The starting design is an antibody Fv that sits against a bacterial RNA-binding protein, covering a helix, the loop that follows it and part of a second helix.

Target sequence: MKHFTLESNMRASIGGAFYPSGYSMVMFPSADDADRIGHRLIENGVSGDEVYLIDAETVLREISPTVSDSDNPLPSAGTDAATVRAYTKLAREGHTGLLVKTKDEAAANQMMELVRTVPYSIAQRYRTLVIEDL

Starting design: VH: QITLKESGPTLVKPTQTLTLTCTFSGFSSIFDNRDDSWIRQPPGKALEWLALIDYDGDKYNNPSLKSRLTVTKDTSKNQVVLTMTNMDPVDTATYYCARSTTKFTFLYWGQGTLVTVSS VL: DIQMTQSPSSLSTSVGDRVTITCRASQGIGDDLAWYQQKPGKAPKLLIYEADYLRSGVASRFSGSGSGTDFTFTISSLQPEDVATYFCQQDYGNSATFGQGTKLEIK

Computed backbone of the complex, before any changes:
Amino acid sequence: MKHFTLESNMRASIGGAFYPSGYSMVMFPSADDADRIGHRLIENGVSGDEVYLIDAETVLREISPTVSDSDNPLPSAGTDAATVRAYTKLAREGHTGLLVKTKDEAAANQMMELVRTVPYSIAQRYRTLVIEDL
Amino acid sequence: QITLKESGPTLVKPTQTLTLTCTFSGFSSIFDNRDDSWIRQPPGKALEWLALIDYDGDKYNNPSLKSRLTVTKDTSKNQVVLTMTNMDPVDTATYYCARSTTKFTFLYWGQGTLVTVSS
Amino acid sequence: DIQMTQSPSSLSTSVGDRVTITCRASQGIGDDLAWYQQKPGKAPKLLIYEADYLRSGVASRFSGSGSGTDFTFTISSLQPEDVATYFCQQDYGNSATFGQGTKLEIK
Repeated sequence: MKHFTLESNMRASIGGAFYPSGYSMVMFPSADDADRIGHRLIENGVSGDEVYLIDAETVLREISPTVSDSDNPLPSAGTDAATVRAYTKLAREGHTGLLVKTKDEAAANQMMELVRTVPYSIAQRYRTLVIEDL
Repeated sequence: QITLKESGPTLVKPTQTLTLTCTFSGFSSIFDNRDDSWIRQPPGKALEWLALIDYDGDKYNNPSLKSRLTVTKDTSKNQVVLTMTNMDPVDTATYYCARSTTKFTFLYWGQGTLVTVSS
Repeated sequence: DIQMTQSPSSLSTSVGDRVTITCRASQGIGDDLAWYQQKPGKAPKLLIYEADYLRSGVASRFSGSGSGTDFTFTISSLQPEDVATYFCQQDYGNSATFGQGTKLEIK
């Protein structure tokens, strides 16, 4: 698995919010579960260069600042900002993220077959113009 | 069940070209980020990585053998082919194909085929 | 061009004993190291990757540790089926190199 670094292709063209198009993002209460699911994906054929383990500190350091007022009880408009705010809240509760390249619906569904074997709080697929709840 | 199988000649004369084919079966098409390698092992000696072809078709060769090696991939047949020119008796080894999802983390191996190079 | 040096080259010990094999890289490779088991006449089997991550389905008595240049492979309690040759392999850069192997026997 890769160390997460926020890259320019993971930000929206307008506003710069975290928007990893072509990826799916899952938040897990357990860091050990996130790590195990990421490695199971690799062992089932996902490239290790396309799976990121994102601990709570890294979510707060690199993802949360991509939107203004991520802690504000009156959040900015837009799905991008609301999604980052949800990740921020979960990271403050100690959740670990797993970011996986999922180029189509079939890849996202196969990822979710493994994810559903452990507790998770949110799973979303980033498409060019829409974030899908998984 | 995931399997890899090497096929090709078991006896080759010096100077001849060796062609080996690896056939893959039992792999899901849903995750297609797969890298395929050829690795050899002379009797009683260490493993030596020869070549890799990645999912995108990019190729990596062992620098010590680079001019002798060609690796190609036929995704419609689930096959990877190694061509190795100018064979010599020192090239006598068991030849394995292997598949990884990270460039050199070899998760799956074929059973191997012994290739003997002699007159 | 990264050289991998294993120690010892062979080891004979008893069922239930702790086994330790070391691997040294000629330059820093982070955690880009794998450990393989090979039985006579068989292909290698991946046991550990990322230096310390146990492959799914591999017995928990196998473990790995280390980073940079110095790596250790451990069998906590040797079993009869563990008789094999063990190899380290670097997964750094654009080539793969294997250690020369450690032959493990039961006395």

Every structure and binding effect here is computed by a predictive model, not measured. Binder residues carry H: (heavy) or L: (light), target residues have no prefix, and numbering is sequential along each chain.

In CDR-H1, H:Ile30 and H:Phe31 lie against the helix bearing Ala107 and Gln110, and H:Asp32 forms a salt bridge with Lys103. CDR-H3 meets Ile42, Glu43 and Gly45, where the other helix runs into the loop. The light chain gathers around His39 and Glu43. Each candidate is built on the incumbent, the best design so far.

Does H:T101Y compromise predicted recognition of the target?

Result: Yes, predicted recognition is compromised, and the starting design stays. H:Thr101 in CDR-H3 hydrogen-bonds to the Ile42 backbone and touches Gly45. Tyrosine keeps only the Gly45 contact, which suggests that a bulky ring fits poorly at this helix end.

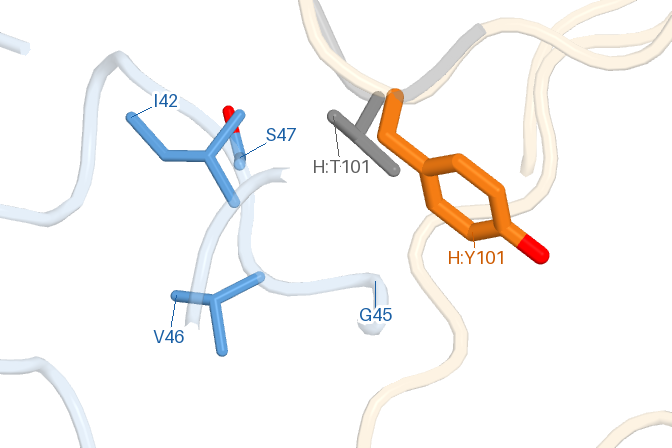
H:T101Y beside Ile42, Gly45, Val46 and Ser47, with the old side chain gray, the new one orange and target residues blue. Here and below, any dashes link polar atoms that lie close in one sampled model; only those that persist from model to model count as bonds in the text.

Claim: the H:I30V candidate is a better predicted binder than the incumbent. Agree or disagree?

Result: Agree, it is predicted to bind better and becomes the incumbent. Valine keeps this CDR-H1 position against Ala106, Ala107 and Gln110, and its backbone gains a hydrogen bond to Gln110. Being one carbon smaller may let it settle closer to the helix.

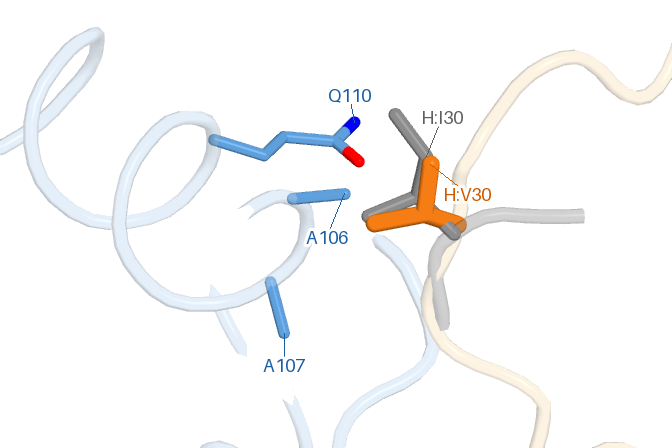
H:I30V beside Ala106, Ala107 and Gln110.

Is the candidate combining H:D32N, L:E50R and L:Y53H expected to bind less well than the incumbent?

Result: Yes, it is expected to bind far less well and is dropped. In the incumbent, H:Asp32 pairs with Lys103, while in CDR-L2 L:Glu50 hydrogen-bonds to His39 and the Met1 backbone, and L:Tyr53 rests on His39. The candidate cannot be placed reliably. Removing one negative charge, reversing another and changing the ring could each contribute.

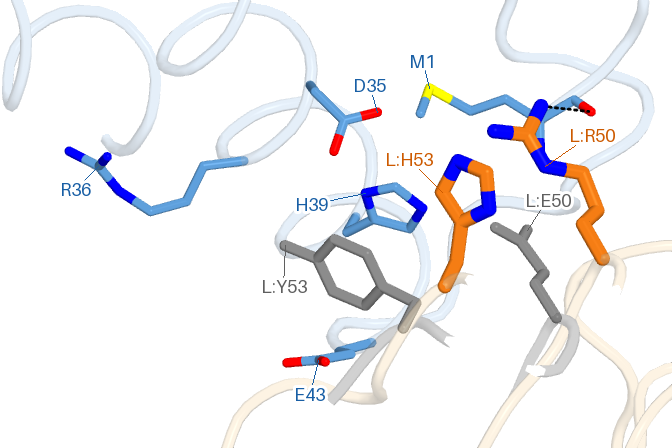
L:E50R and L:Y53H with Met1, Asp35, Arg36, His39 and Glu43.

What happens to computed affinity when L:Y53K is introduced alone?

Result: Computed affinity falls sharply, so L:Tyr53 stays. Its ring lies against His39, whereas lysine yields no dependable arrangement of the complex. A flexible, charged chain is probably a poor substitute for a flat aromatic face against histidine.

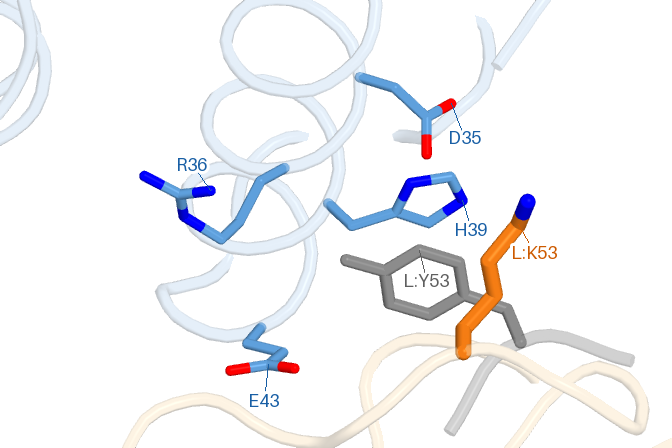
L:Y53K near Asp35, Arg36, His39 and Glu43.

Is predicted binding gained or reduced with H:L107Y?

Result: Predicted binding is reduced, and the incumbent stands. Leucine and tyrosine at this CDR-H3 position both lean on Glu43, so the contacts do not explain the decline.

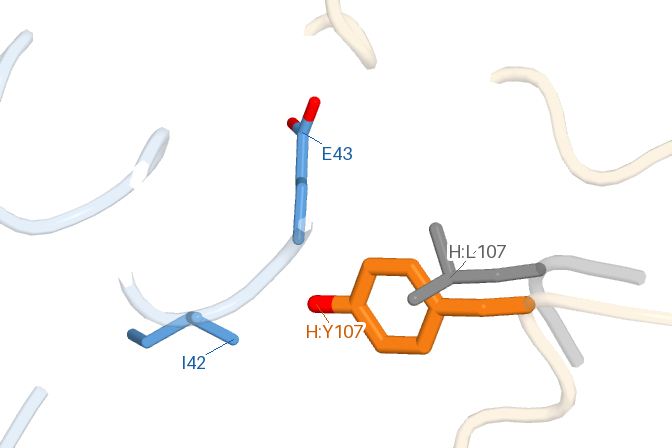
H:L107Y beside Ile42 and Glu43.

Compared with the incumbent, does the L:S56N candidate have improved modelled binding?

Result: No, modelled binding is on a par, and serine is retained. L:Ser56 in CDR-L2 hydrogen-bonds to Glu43 through both backbone and side chain. Asparagine keeps the backbone bond and reaches Arg40, while the bonds from H:Ser29 to Asn44 and H:Val30 to Gln110 disappear. The gain may offset the losses.

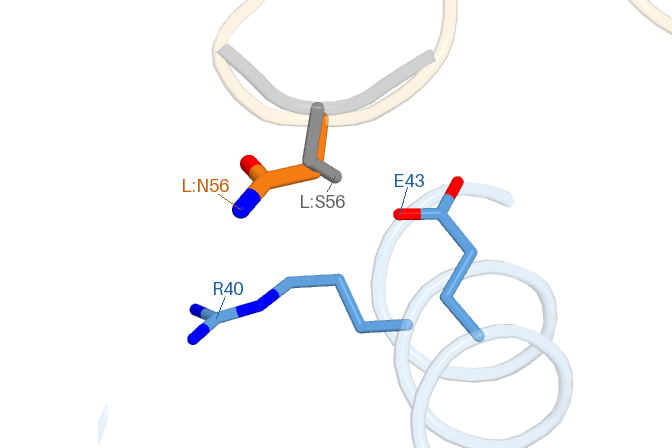
L:S56N with Arg40 and Glu43.

Does L:Y49L compromise predicted recognition of the target?

Result: Yes, predicted recognition is severely compromised, and the mutation is discarded. Although it is a framework residue, L:Tyr49 lies against His39 and Glu43 and hydrogen-bonds to the latter. With leucine, the binding geometry is uncertain. Both the ring and its hydroxyl may matter, since leucine offers neither.

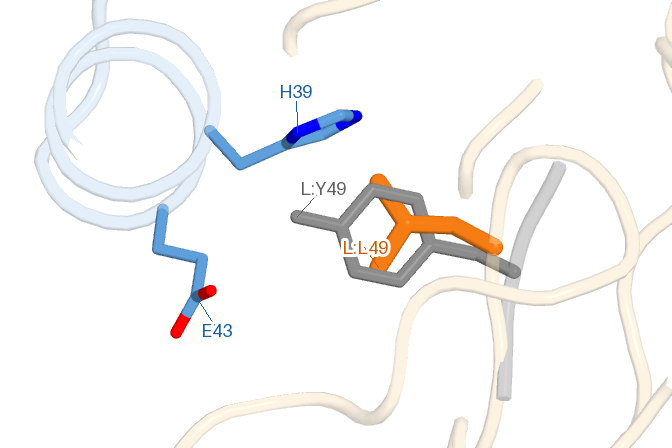
L:Y49L beside His39 and Glu43.

Claim: the candidate with H:S29P, H:N33G and H:L107F is a better predicted binder than the incumbent. Agree or disagree?

Result: Agree, it is predicted to bind better, and all three mutations carry forward. In CDR-H1, H:Pro29 gives up serine's bond to the Asn44 backbone and has no lasting target contact. H:Gly33 loses asparagine's contact with Ser47 but keeps the backbone-to-backbone bond with Gly45. H:Phe107 touches hydrophobic Ile42 as well as Glu43.

Nearby, H:Phe31 gains contact with Asn44, and H:Arg34 bonds to the Asn44 backbone and meets Gly45, although H:Val30 loses its bond to Gln110. CDR-H1 appears to reseat itself, but this candidate alone cannot assign credit to any one mutation.

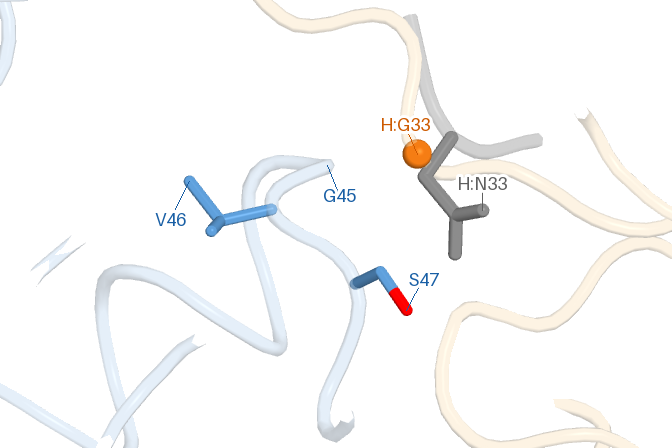
H:N33G beside Gly45, Val46 and Ser47.

Is the candidate combining H:G33S, L:Y49N and L:R55K expected to bind less well than the incumbent?

Result: Yes, it is expected to bind far less well and is set aside. Beforehand, H:Gly33 bonds to Gly45, L:Tyr49 engages His39 and Glu43, and L:Arg55 in CDR-L2 only grazes Glu43. Afterwards, no trustworthy complex emerges. Losing the tyrosine is a plausible cause given L:Y49L, though the other mutations may contribute.

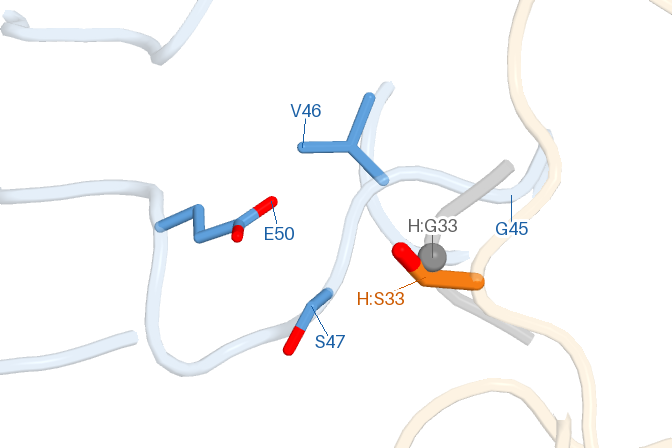
H:G33S with Gly45, Val46, Ser47 and Glu50.

What happens to computed affinity when H:F31L is introduced?

Result: Computed affinity falls steeply, so H:Phe31 remains. Its ring spans both helices and the loop, touching Leu41, Asn44, Gly45, Val46, Ala107 and Gln110. Leucine reaches only Val46 and Ala107. The bonds from H:Gly33 to Gly45 and H:Arg34 to Asn44 also vanish, as does the contact of H:Tyr55 with Ser47. The larger ring seems to anchor its neighbours too.

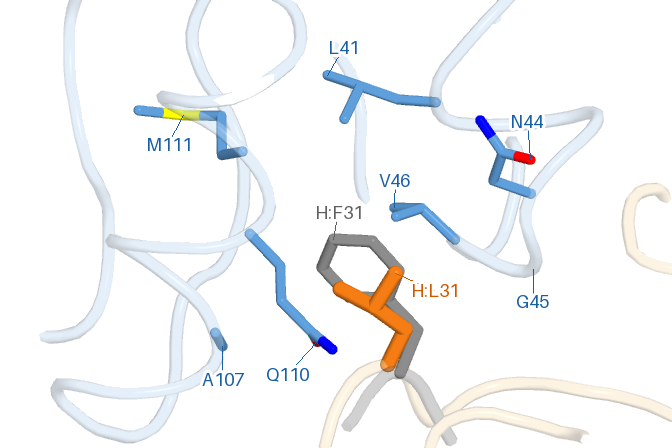
H:F31L among Leu41, Asn44, Gly45, Val46, Ala107, Gln110 and Met111.

Is predicted binding gained or reduced with H:G33N?

Result: Predicted binding is greatly reduced, and glycine stays. Restoring asparagine preserves the Gly45 backbone bond and adds contact and a hydrogen bond with Ser47. However, H:Arg34 loses touch with Gly45, H:Tyr55 with Ser47 and H:Thr101 with Val46. This reversal isolates the value of glycine in the incumbent, where having no side chain probably lets the surrounding residues close in.

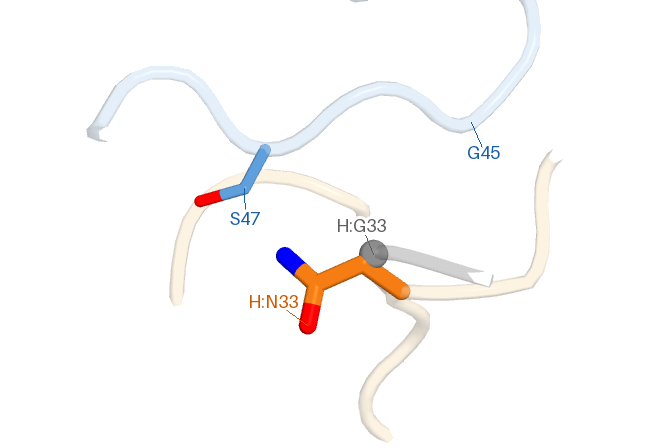
H:G33N beside Gly45 and Ser47.

Compared with the incumbent, does the H:R34W candidate have improved modelled binding?

Result: Yes, modelled binding improves, making this the incumbent. Tryptophan in CDR-H1 trades arginine's bond to the Asn44 backbone for close contact with Asn44, and still covers Gly45. H:Tyr55 gains a hydrogen bond to Asp49, while H:Phe31 leaves Asn44 and L:Glu50 loses its bond to Met1. The broad indole may suit the surface that Gly45, lacking a side chain, leaves open.

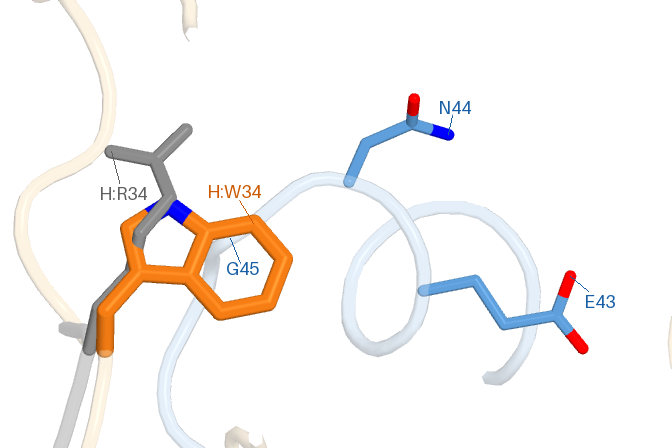
H:R34W with Glu43, Asn44 and Gly45.

Does L:D32Y compromise predicted recognition of the target?

Result: No, predicted recognition is essentially unaffected, and the mutation is not kept. Neither aspartate nor tyrosine at this CDR-L1 position makes persistent contact with the target, which probably explains why so different a side chain matters so little.

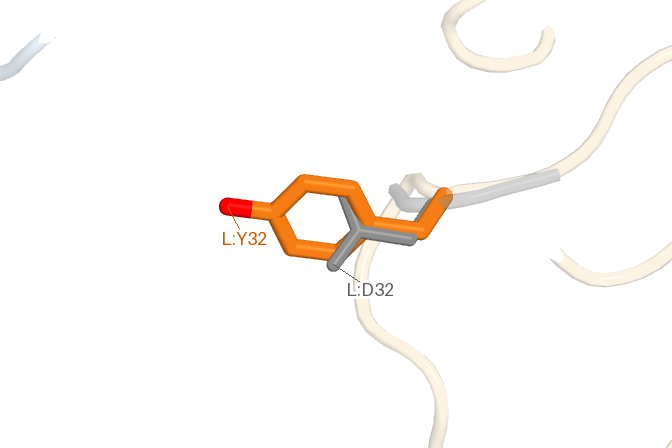
L:D32Y, with no target residue near enough to be drawn.

Claim: the H:T101H candidate is a better predicted binder than the incumbent. Agree or disagree?

Result: Disagree; it is predicted to bind far worse, and threonine stays. By now H:Thr101 fits against Ile42, Gly45, Val46 and Ser47 and bonds to the backbones of Ile42 and Gly48. Histidine keeps the Ile42 bond and adds one to the Val46 backbone, but loses Ser47 and Gly48. Elsewhere, H:Tyr55 loses its Asp49 bond, though H:Phe31 regains Asn44 and L:Glu50 regains Met1. As with tyrosine, a ring seems too large to sit snugly along this loop.

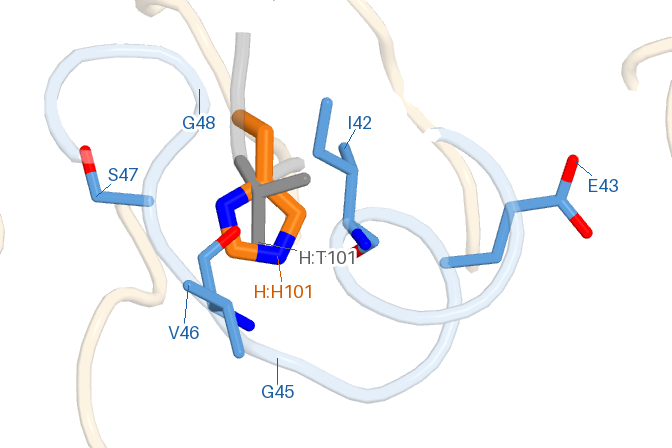
H:T101H among Ile42, Glu43, Gly45, Val46, Ser47 and Gly48.

Is the H:Y55K candidate expected to bind less well than the incumbent?

Result: No, it is expected to bind about as well, and the incumbent stands. H:Tyr55 in CDR-H2 touches Ser47 and Asp49 and hydrogen-bonds to Asp49. Lysine keeps the Ser47 contact and forms a salt bridge with Glu50 instead. This acidic stretch apparently accepts either partner.

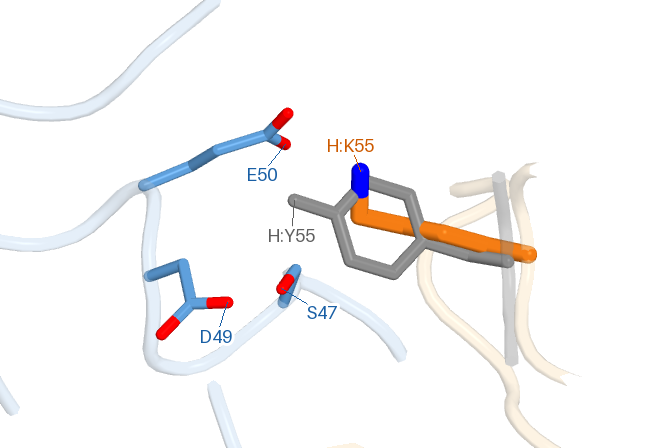
H:Y55K beside Ser47, Asp49 and Glu50.

What happens to computed affinity when L:Y53F is introduced?

Result: Computed affinity holds steady, and tyrosine is retained. Both rings rest on His39. Taken with L:Y53K, this suggests that the aromatic face matters and the hydroxyl is dispensable.

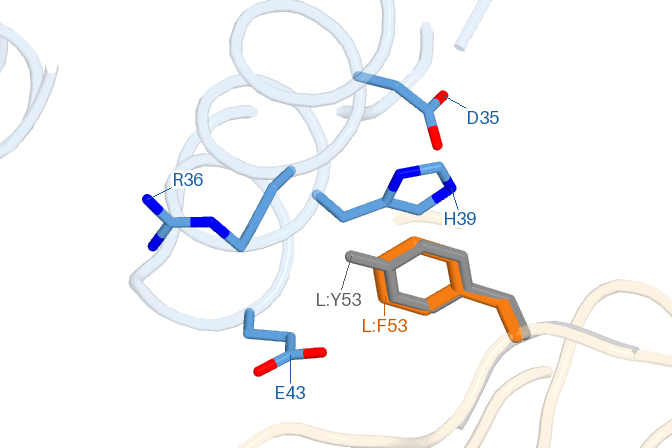
L:Y53F near Asp35, Arg36, His39 and Glu43.

The best design overall carries H:S29P, H:I30V, H:N33G, H:R34W and H:L107F. It is predicted to bind far better than the starting design, with a confidently modelled interface.

Final design: VH: QITLKESGPTLVKPTQTLTLTCTFSGFSPVFDGWDDSWIRQPPGKALEWLALIDYDGDKYNNPSLKSRLTVTKDTSKNQVVLTMTNMDPVDTATYYCARSTTKFTFFYWGQGTLVTVSS VL: DIQMTQSPSSLSTSVGDRVTITCRASQGIGDDLAWYQQKPGKAPKLLIYEADYLRSGVASRFSGSGSGTDFTFTISSLQPEDVATYFCQQDYGNSATFGQGTKLEIK

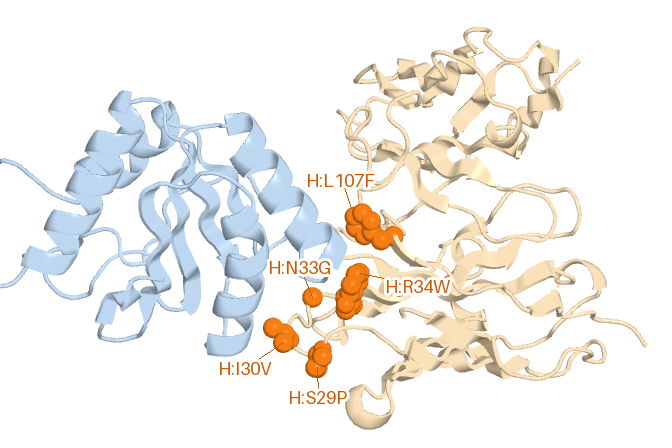
The whole final complex, with the target pale blue, the binder pale orange and side chains that differ from the start as orange spheres.

Against this target, the predictions favor a close fit around the helix end and loop from Ile42 to Gly48. Large aromatics, H:Phe31 and H:Trp34, supply surface, while small residues, H:Gly33 and H:Thr101, bond to the target's backbone. Compact H:Val30 suits the second helix, beside the salt bridge from H:Asp32 to Lys103. H:Phe107 covers Ile42 and Glu43, though its separate contribution, like that of H:Pro29, is untested. On the light chain, the predictions favor L:Tyr49 against His39 and Glu43 and a tyrosine or phenylalanine ring at L:53, with L:Glu50 and L:Ser56 providing hydrogen bonds.

There is some latitude: lysine at H:55, asparagine at L:56 and tyrosine at L:32 change predicted binding little. The predictions disfavor rings at H:101, asparagine at H:33, tyrosine at H:107, and giving up the aromatic side chain at H:31, L:49 or L:53. They also warn against gaining a local hydrogen bond at the cost of the neighbouring residues' fit.